Mutational analysis of a minibinder modeled against a Halothiobacillus thioredoxin domain-containing protein

The starting design was a 63-residue minibinder that rested two helices and their connecting loop against a mostly helical surface of a thioredoxin domain-containing protein from Halothiobacillus. All structures and binding outcomes described here were computed, and none was measured.

Target sequence: MNRFFSYANRQLSGVLMLAWLSFTPAFASPAPEPQPSGVAMIGNVAFVDHLLNLPADFAVMREQHIPMMIFFHASYCGYCNQVDDRFLIPMRKDPEFQNRLLIRRVKIDADTKYIGLDGKTHDYPFLANQLGVRGVPYILFLAPDGSRITSIQGTAFDYYGYYLSKDIDLATDCAKKPAQPKCDGRKDGAGL

Starting binder sequence: QYTKEELEKQKKFLEFFEEEAKKGELSASSAKWQLRLFKYFYPDPDKELVEEFEKLVEKLEKQ

Structure prediction before any mutation:
Amino acid sequence: MNRFFSYANRQLSGVLMLAWLSFTPAFASPAPEPQPSGVAMIGNVAFVDHLLNLPADFAVMREQHIPMMIFFHASYCGYCNQVDDRFLIPMRKDPEFQNRLLIRRVKIDADTKYIGLDGKTHDYPFLANQLGVRGVPYILFLAPDGSRITSIQGTAFDYYGYYLSKDIDLATDCAKKPAQPKCDGRKDGAGL
Amino acid sequence: QYTKEELEKQKKFLEFFEEEAKKGELSASSAKWQLRLFKYFYPDPDKELVEEFEKLVEKLEKQ
């Protein structure tokens, strides 16, 4: 008996417990209960998504006082996959981060369109050029007012997760307390 | 089971964070996430290294 069958059996037992919750027929139509594997939300936007609607995202960032982390990647980029697999996927699954920031993905070689803060439709090459992104992998942190906080370029993989965590800590502090010199990333590139 | 090279890499990872903590550069929140990442990348990790990492986290939480 391998451990995979044991895990599957325990998961089925957990589903049966949810079936017991449905024994309360007095509910007219039970609201969908939160699922552990469901899409996490911050306000009315997803915690992690493609970058599609900047006005909606920035409204939530202003309301919640949280930064946006933008991950710029490409299909041809092997190092992007390593950053994603080693750091971003575990971070997205970790509840410690789910209310600290919005995470937006920009696949620079896709033909995806988005609504900019100007209310106009743009494409990802326009966004990358506006933000000074010249290569991937690239991680950029923006404050709720659209200003640039900091960024990570390149692949110092041995300690990448550490520098990422320091930048997340900085960005979350800056979203709460914006008027600090350490929050001004204009020397490293433009904001929105 | 981990190779000798993989165990040495695990040791160097912890040593780096111990040095960063001595410099005041490592937050308790960051250390906790690094410990979770360590366990994510190294299933069944070296028990002594995990205990040392946990002690580092506890020390930082008291600050």

Binder residues Phe16, Phe17 and Glu20 of the first helix, with Glu25 and Leu26 of the loop, gathered around target Tyr162. Binder Ser27 and Ser30 hydrogen-bonded to target Asp169 and Ser165, respectively. The second helix then ran across target Arg86, Phe87, Pro90, Met91, Asp94, Phe97 and Gly161, presenting Trp33, Gln34, Arg36, Leu37, Tyr40 and Phe41. Each variant was compared with the parent sequence, meaning the best design at that point.

Per the model, Ser30→Ala probably impaired recognition of the target. Ser30, near the start of the binder's second helix, had hydrogen-bonded to target Ser165, and alanine lacks the hydroxyl needed for this. The variant could not be placed on the target with confidence, so the missing bond was a plausible cause but could not be examined. Ser30 was retained.

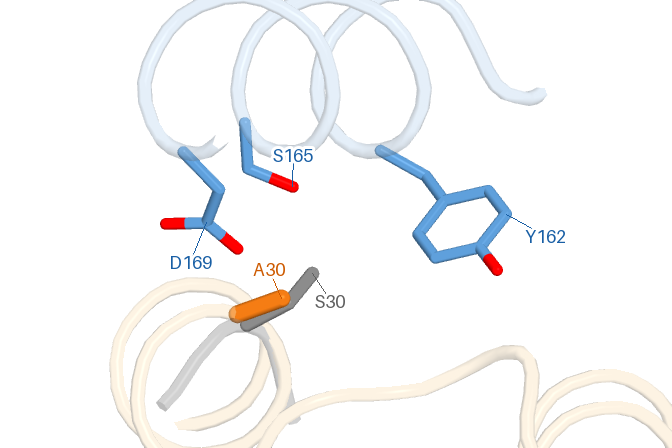
Ser30→Ala near target Tyr162, Ser165 and Asp169, with the old side chain in gray, the new one in orange and target residues in blue. Dashes in these pictures mark polar contacts in a single prediction; the discussion ignores those that don't recur across predictions.

With Ser30→Gly included, the binder was predicted to underperform the parent sequence. Again no reliable binding arrangement emerged. Glycine can destabilize a helix, but alanine, a good helix former, had also fared poorly, which pointed to the hydroxyl that both lack. The mutation was discarded.

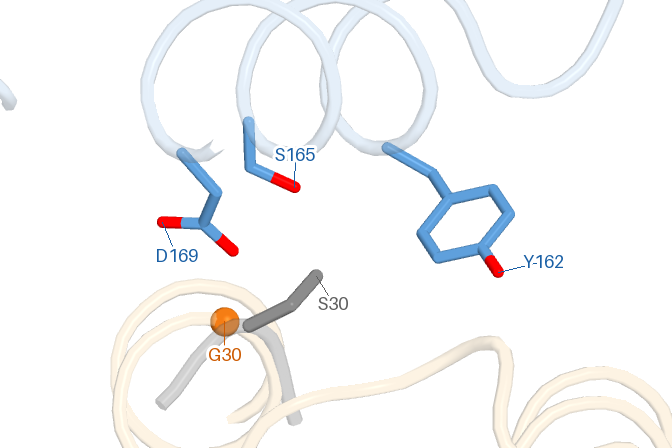
Ser30→Gly beside target Tyr162, Ser165 and Asp169.

When Gln34→Ala was made, the binder was expected to bind the target worse. One turn further along the helix, Gln34 had hydrogen-bonded to the backbone of target Gly161 and lain against Tyr162. A methyl group can neither form that bond nor reach as far, which may be why the position of the binder became uncertain. Gln34 stayed.

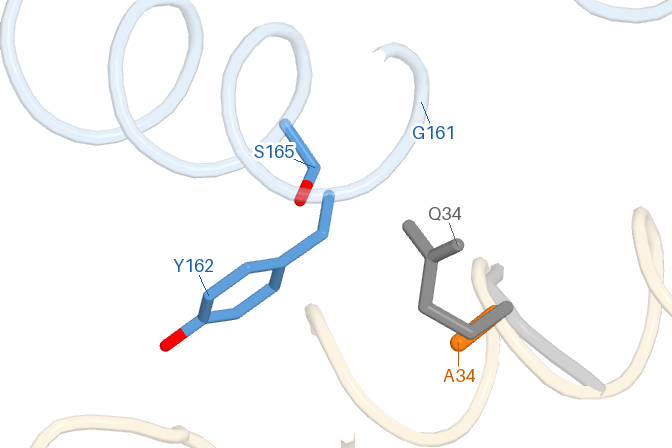
Gln34→Ala, with the variant overlaid on the earlier design's pose, near target Gly161, Tyr162 and Ser165.

For a binder carrying Glu25→Asn, computed affinity held about steady. This loop residue had formed a backbone hydrogen bond with target Tyr162 and a salt bridge with Lys166. Neutral asparagine kept the former and lost the latter, suggesting that the ion pair contributed little, as is common where water competes for charges. The parent sequence was unchanged.

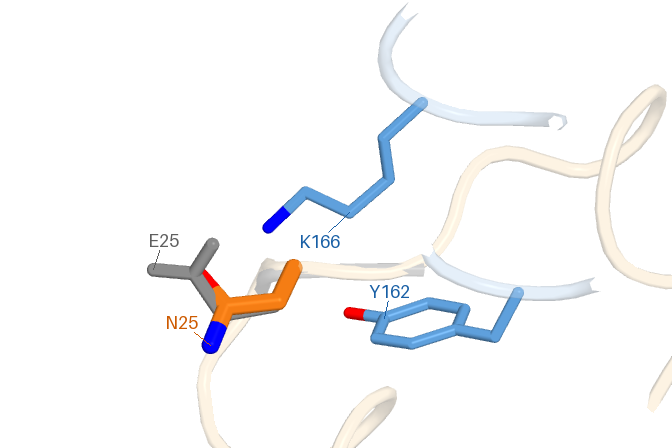
Glu25→Asn, with the old binder overlaid on the new pose, near target Tyr162 and Lys166.

In the model, Phe41→Asn probably enhanced recognition of the target by a large margin. Phe41, at the far end of the second helix's binding face, had leaned on target Arg86 and Phe87. Asparagine gave up Phe87, stayed against Arg86 and hydrogen-bonded to its backbone. Elsewhere, binder Tyr40 gained a hydrogen bond to the backbone of target Asp85, and binder Phe13 reached target Tyr159. A small polar residue may have let the binder settle better than the bulky ring did. This variant became the parent sequence.

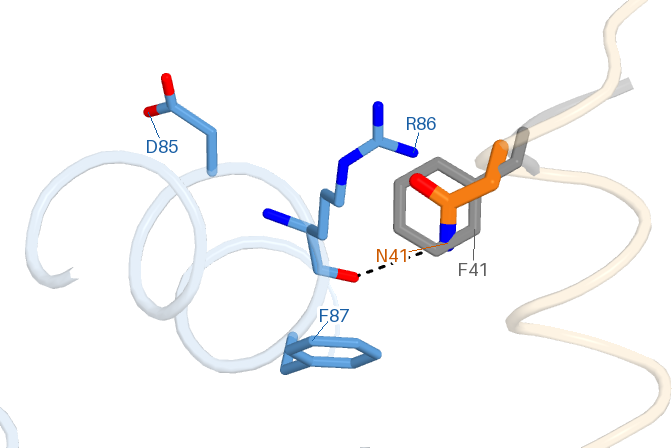
Phe41→Asn next to target Asp85, Arg86 and Phe87.

As long as Tyr40→Glu was present, the binder was predicted to fall short of the parent sequence. Glutamate still touched target Pro90 but lost the tyrosine's bond to the Asp85 backbone. The hydrogen bonds from binder Asn41 to target Arg86 and from binder Gln34 to target Ser165 also disappeared, while binder Trp33 shifted and binder Lys32 paired with target Glu96. A carboxylate cannot donate a hydrogen bond to a backbone carbonyl and probably covered the proline less well than a ring. Tyr40 was kept.

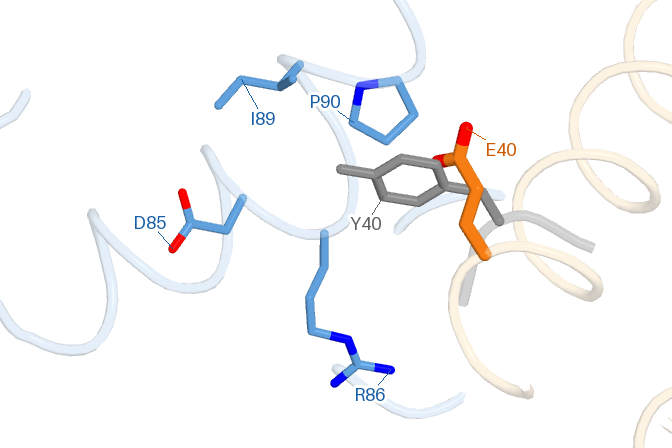
Tyr40→Glu near target Asp85, Arg86, Ile89 and Pro90.

If Glu25→Asp was introduced, the modeled binder bound about equally well. Aspartate preserved the negative charge on a shorter side chain, yet it too lost the salt bridge to target Lys166 while keeping the backbone bond to Tyr162. Both replacements at this position thus suggested that the salt bridge was dispensable. The mutation was not adopted.

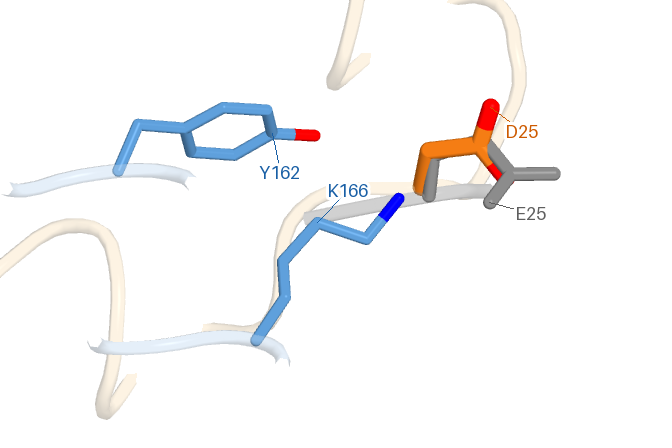
Glu25→Asp beside target Tyr162 and Lys166.

When the binder carried Trp33→Leu, its predicted affinity fell sharply. Trp33, in the middle of the second helix's binding face, had covered target Pro90, Met91, Asp94 and Phe97. Leucine kept Met91 and Phe97 and touched Ser165, but no longer reached Pro90 or Asp94. Binder Tyr40 lost its bond to target Asp85, and binder Asn41 its packing on target Arg86. New contacts from binder Lys32 and Leu37 did not compensate. Leucine was probably too small for this broad, largely nonpolar patch, and it was rejected.

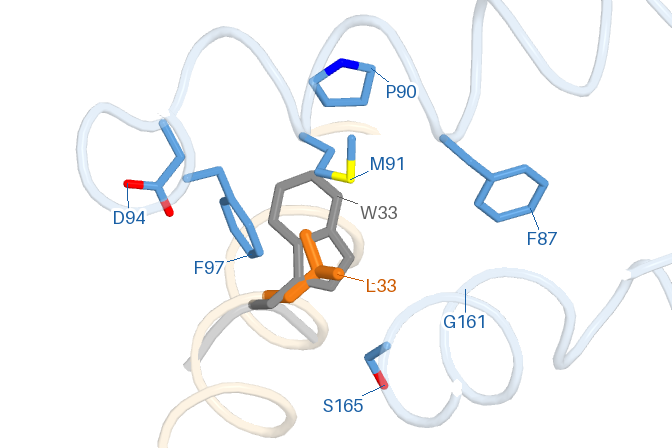
Trp33→Leu among target Phe87, Pro90, Met91, Asp94, Phe97, Gly161 and Ser165.

According to the model, Leu37→Gln probably impaired recognition severely. Leu37, a turn beyond Trp33, had packed against target Phe87 and Pro90. Glutamine kept Phe87, left Pro90 and hydrogen-bonded to the Arg86 backbone, while binder Asn41 lost its own bond to that backbone. The Lys32 salt bridge to target Glu96 appeared here too. The amide seemed to have displaced an existing bond while sacrificing hydrophobic packing, so Leu37 remained.

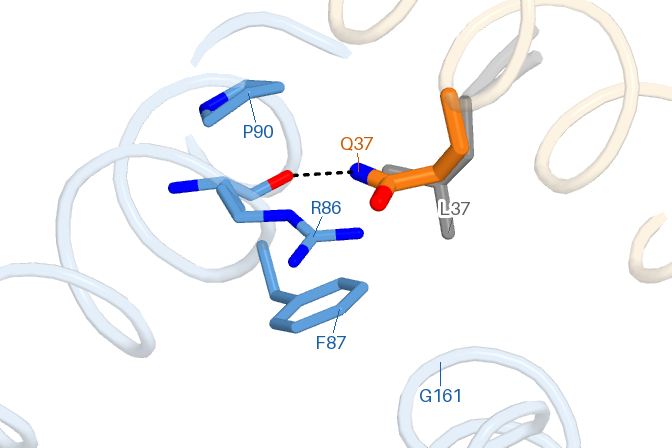
Leu37→Gln near target Arg86, Phe87, Pro90 and Gly161.

With Phe17→Lys in place, the binder was expected to perform far below the parent sequence. Phe17, on the first helix, had rested against target Tyr162. The variant yielded no dependable complex, so its contacts could not be assessed. A flexible, positively charged chain may have been poorly accommodated where a ring had sat. The mutation was dropped.

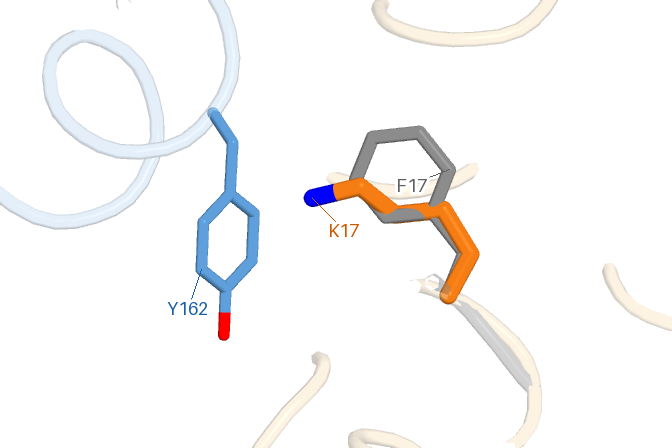
Phe17→Lys, with the variant overlaid on the earlier design's pose, near target Tyr162.

When Trp33→Tyr was made, the binder was predicted to bind better. Tyrosine kept target Met91 and Phe97, exchanged Pro90 and Asp94 for Gly161 and Ser165, and hydrogen-bonded to the backbone of Phe87. Binder Arg36 now touched target Pro90, binder Phe13 reached target Asp158, and binder Lys32 paired with target Glu96, although that pair had also formed in poorer variants. Unlike leucine, tyrosine offered both an aromatic face and a hydroxyl, a combination that probably suited a nonpolar patch bordered by accessible backbone. This variant became the parent sequence.

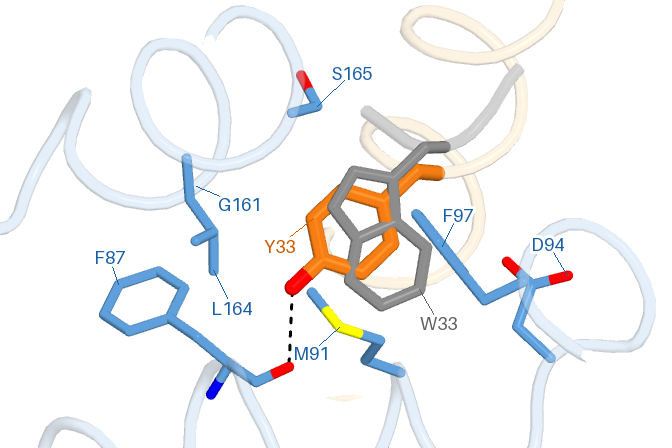
Trp33→Tyr among target Phe87, Met91, Asp94, Phe97, Gly161, Leu164 and Ser165.

For a binder carrying both Phe16→Glu and Tyr40→Pro, computed affinity dropped steeply. Phe16 had packed on target Tyr159 and Tyr162, while Tyr40 had covered target Pro90 and bonded to the Asp85 backbone. No trustworthy placement was found. Glutamate put a charge in an aromatic cluster and proline tends to break helices, so either or both could have been responsible. Neither was carried forward.

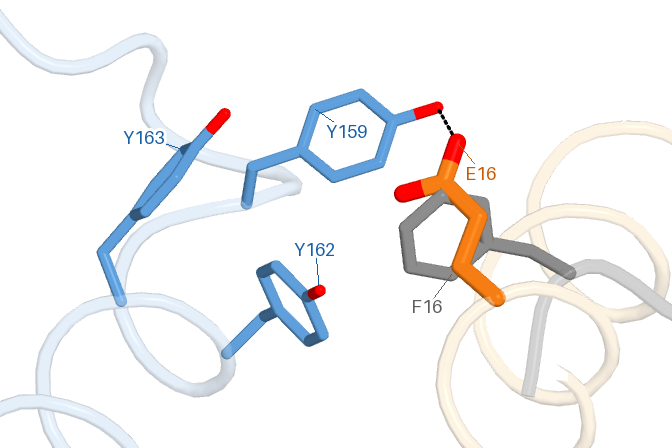
Phe16→Glu near target Tyr159, Tyr162 and Tyr163.

Per the model, Ala21→Gly probably left recognition of the target intact. Neither residue at this position in the first helix made a persistent contact with the target, and any cost to the helix was not apparent in the outcome. The parent sequence kept Ala21.

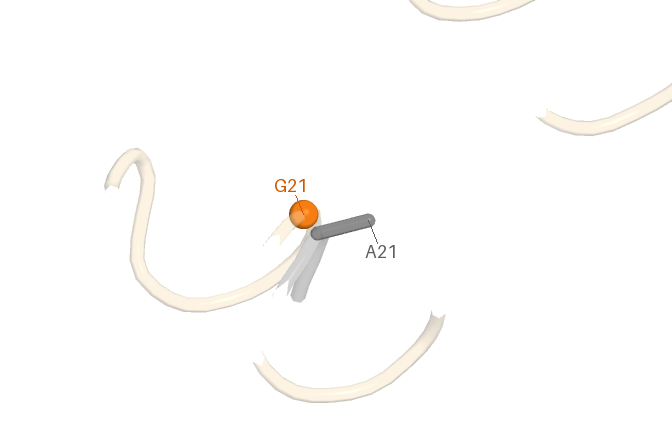
Ala21→Gly, with no target residue close enough to be drawn.

With Gln34→Asn included, the binder was predicted to outbind the parent sequence. Glutamine had hydrogen-bonded to target Ser165 and the Gly161 backbone while lying against Tyr162. Asparagine kept those bonds, added one to the Tyr162 backbone and packed on Gly161 instead, although binder Phe13 lost touch with target Asp158. Taken with the alanine result, this suggested that the site favored an amide, and that a shorter one fitted the target backbone more closely. The mutation joined the parent sequence.

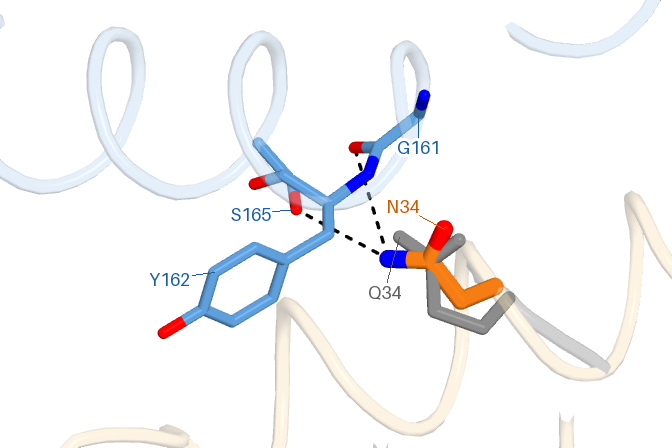
Gln34→Asn beside target Gly161, Tyr162 and Ser165.

If Phe17→His and Arg36→Leu were made together, the modeled binder bound the target better. Histidine only grazed target Tyr162, on which phenylalanine had packed. On the second helix, leucine gave up the arginine's salt bridge with target Asp94 but lay against both Asp94 and Pro90. Binder Asn34 lost its packing on target Gly161. Nonpolar contact with the proline may have helped, and histidine, unlike lysine, preserved a largely neutral ring, but the contributions could not be separated. Both mutations entered the parent sequence.

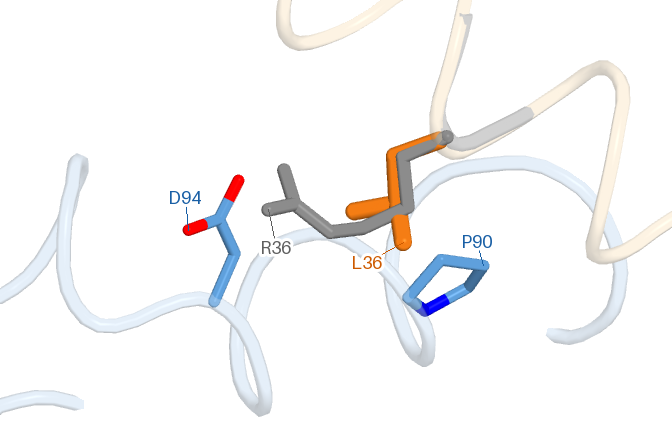
Arg36→Leu next to target Pro90 and Asp94.

When the binder carried Tyr33→Met, its expected affinity fell. Methionine kept target Met91, Phe97 and Ser165 and reached Leu164 and Ile168, but lost Gly161 and the hydrogen bond to the Phe87 backbone. Binder Ser30 gained a bond to the backbone of target Ser165. As with leucine, hydrophobicity alone appeared insufficient to replace an aromatic ring bearing a polar group. Tyr33 was retained.

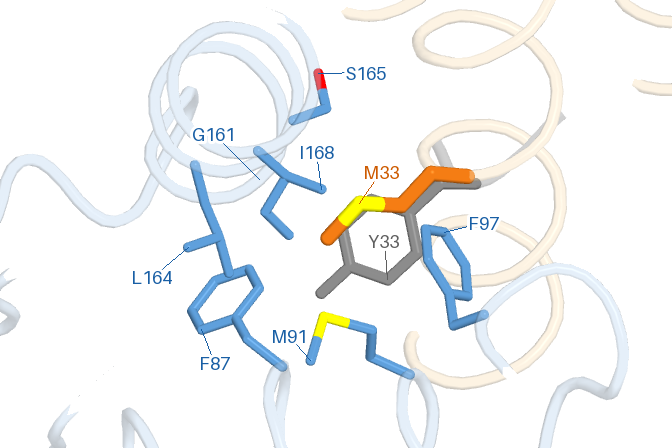
Tyr33→Met among target Phe87, Met91, Phe97, Gly161, Leu164, Ser165 and Ile168.

In the model, Glu8→Ala probably left recognition essentially unchanged. This position, early in the first helix, had no lasting contact with the target before or after, consistent with its charge mattering little. The mutation was not adopted.

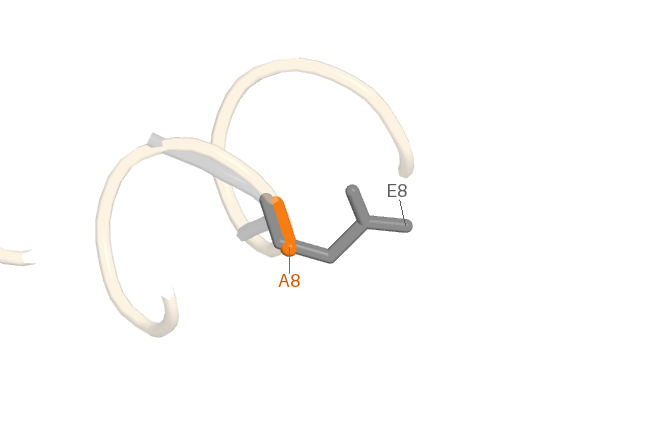
Glu8→Ala, with no target residue near enough to be shown.

The best design overall carried Phe17→His, Trp33→Tyr, Gln34→Asn, Arg36→Leu and Phe41→Asn. It was predicted to bind far better than the starting design, and its interface was modeled with confidence.

Final binder sequence: QYTKEELEKQKKFLEFHEEEAKKGELSASSAKYNLLLFKYNYPDPDKELVEEFEKLVEKLEKQ

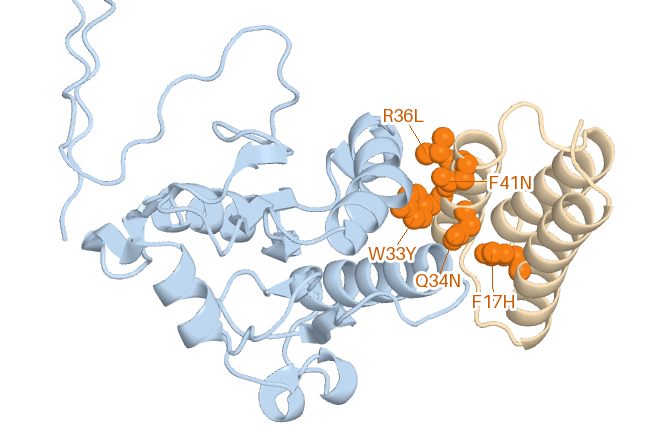
The whole final complex, with the target in pale blue, the binder in pale orange and side chains that differ from the start as orange spheres.

Overall, the predictions favored a second helix that combined nonpolar packing with short polar side chains. Binder position 33 did best with tyrosine, which covered target Met91 and Phe97 and bonded to the Phe87 backbone. Position 37 favored leucine against target Phe87 and Pro90, and position 40 tyrosine over Pro90. Position 30 favored a hydroxyl beside target Ser165, and position 34 a short amide directed at Ser165 and the Tyr162 backbone. Asparagine was much preferred to phenylalanine at position 41, although it was not among the final model's contacts, so removing bulk may have mattered more than its hydrogen bond. Binder Phe16, Glu20 and Leu26 remained around target Tyr162, though their individual contributions were not isolated, and His17 and Leu36 were supported only as a pair.

The predictions disfavored leucine or methionine at binder position 33, glutamine at 37, glutamate at 40, lysine at 17, loss of the polar group at 30 or 34, and the combination of Glu16 with Pro40. Positions 8, 21 and 25 tolerated the substitutions tried. Extra salt bridges were no guide to predicted improvement, which more often accompanied preserved hydrophobic packing and well-placed hydrogen bonds to the target backbone.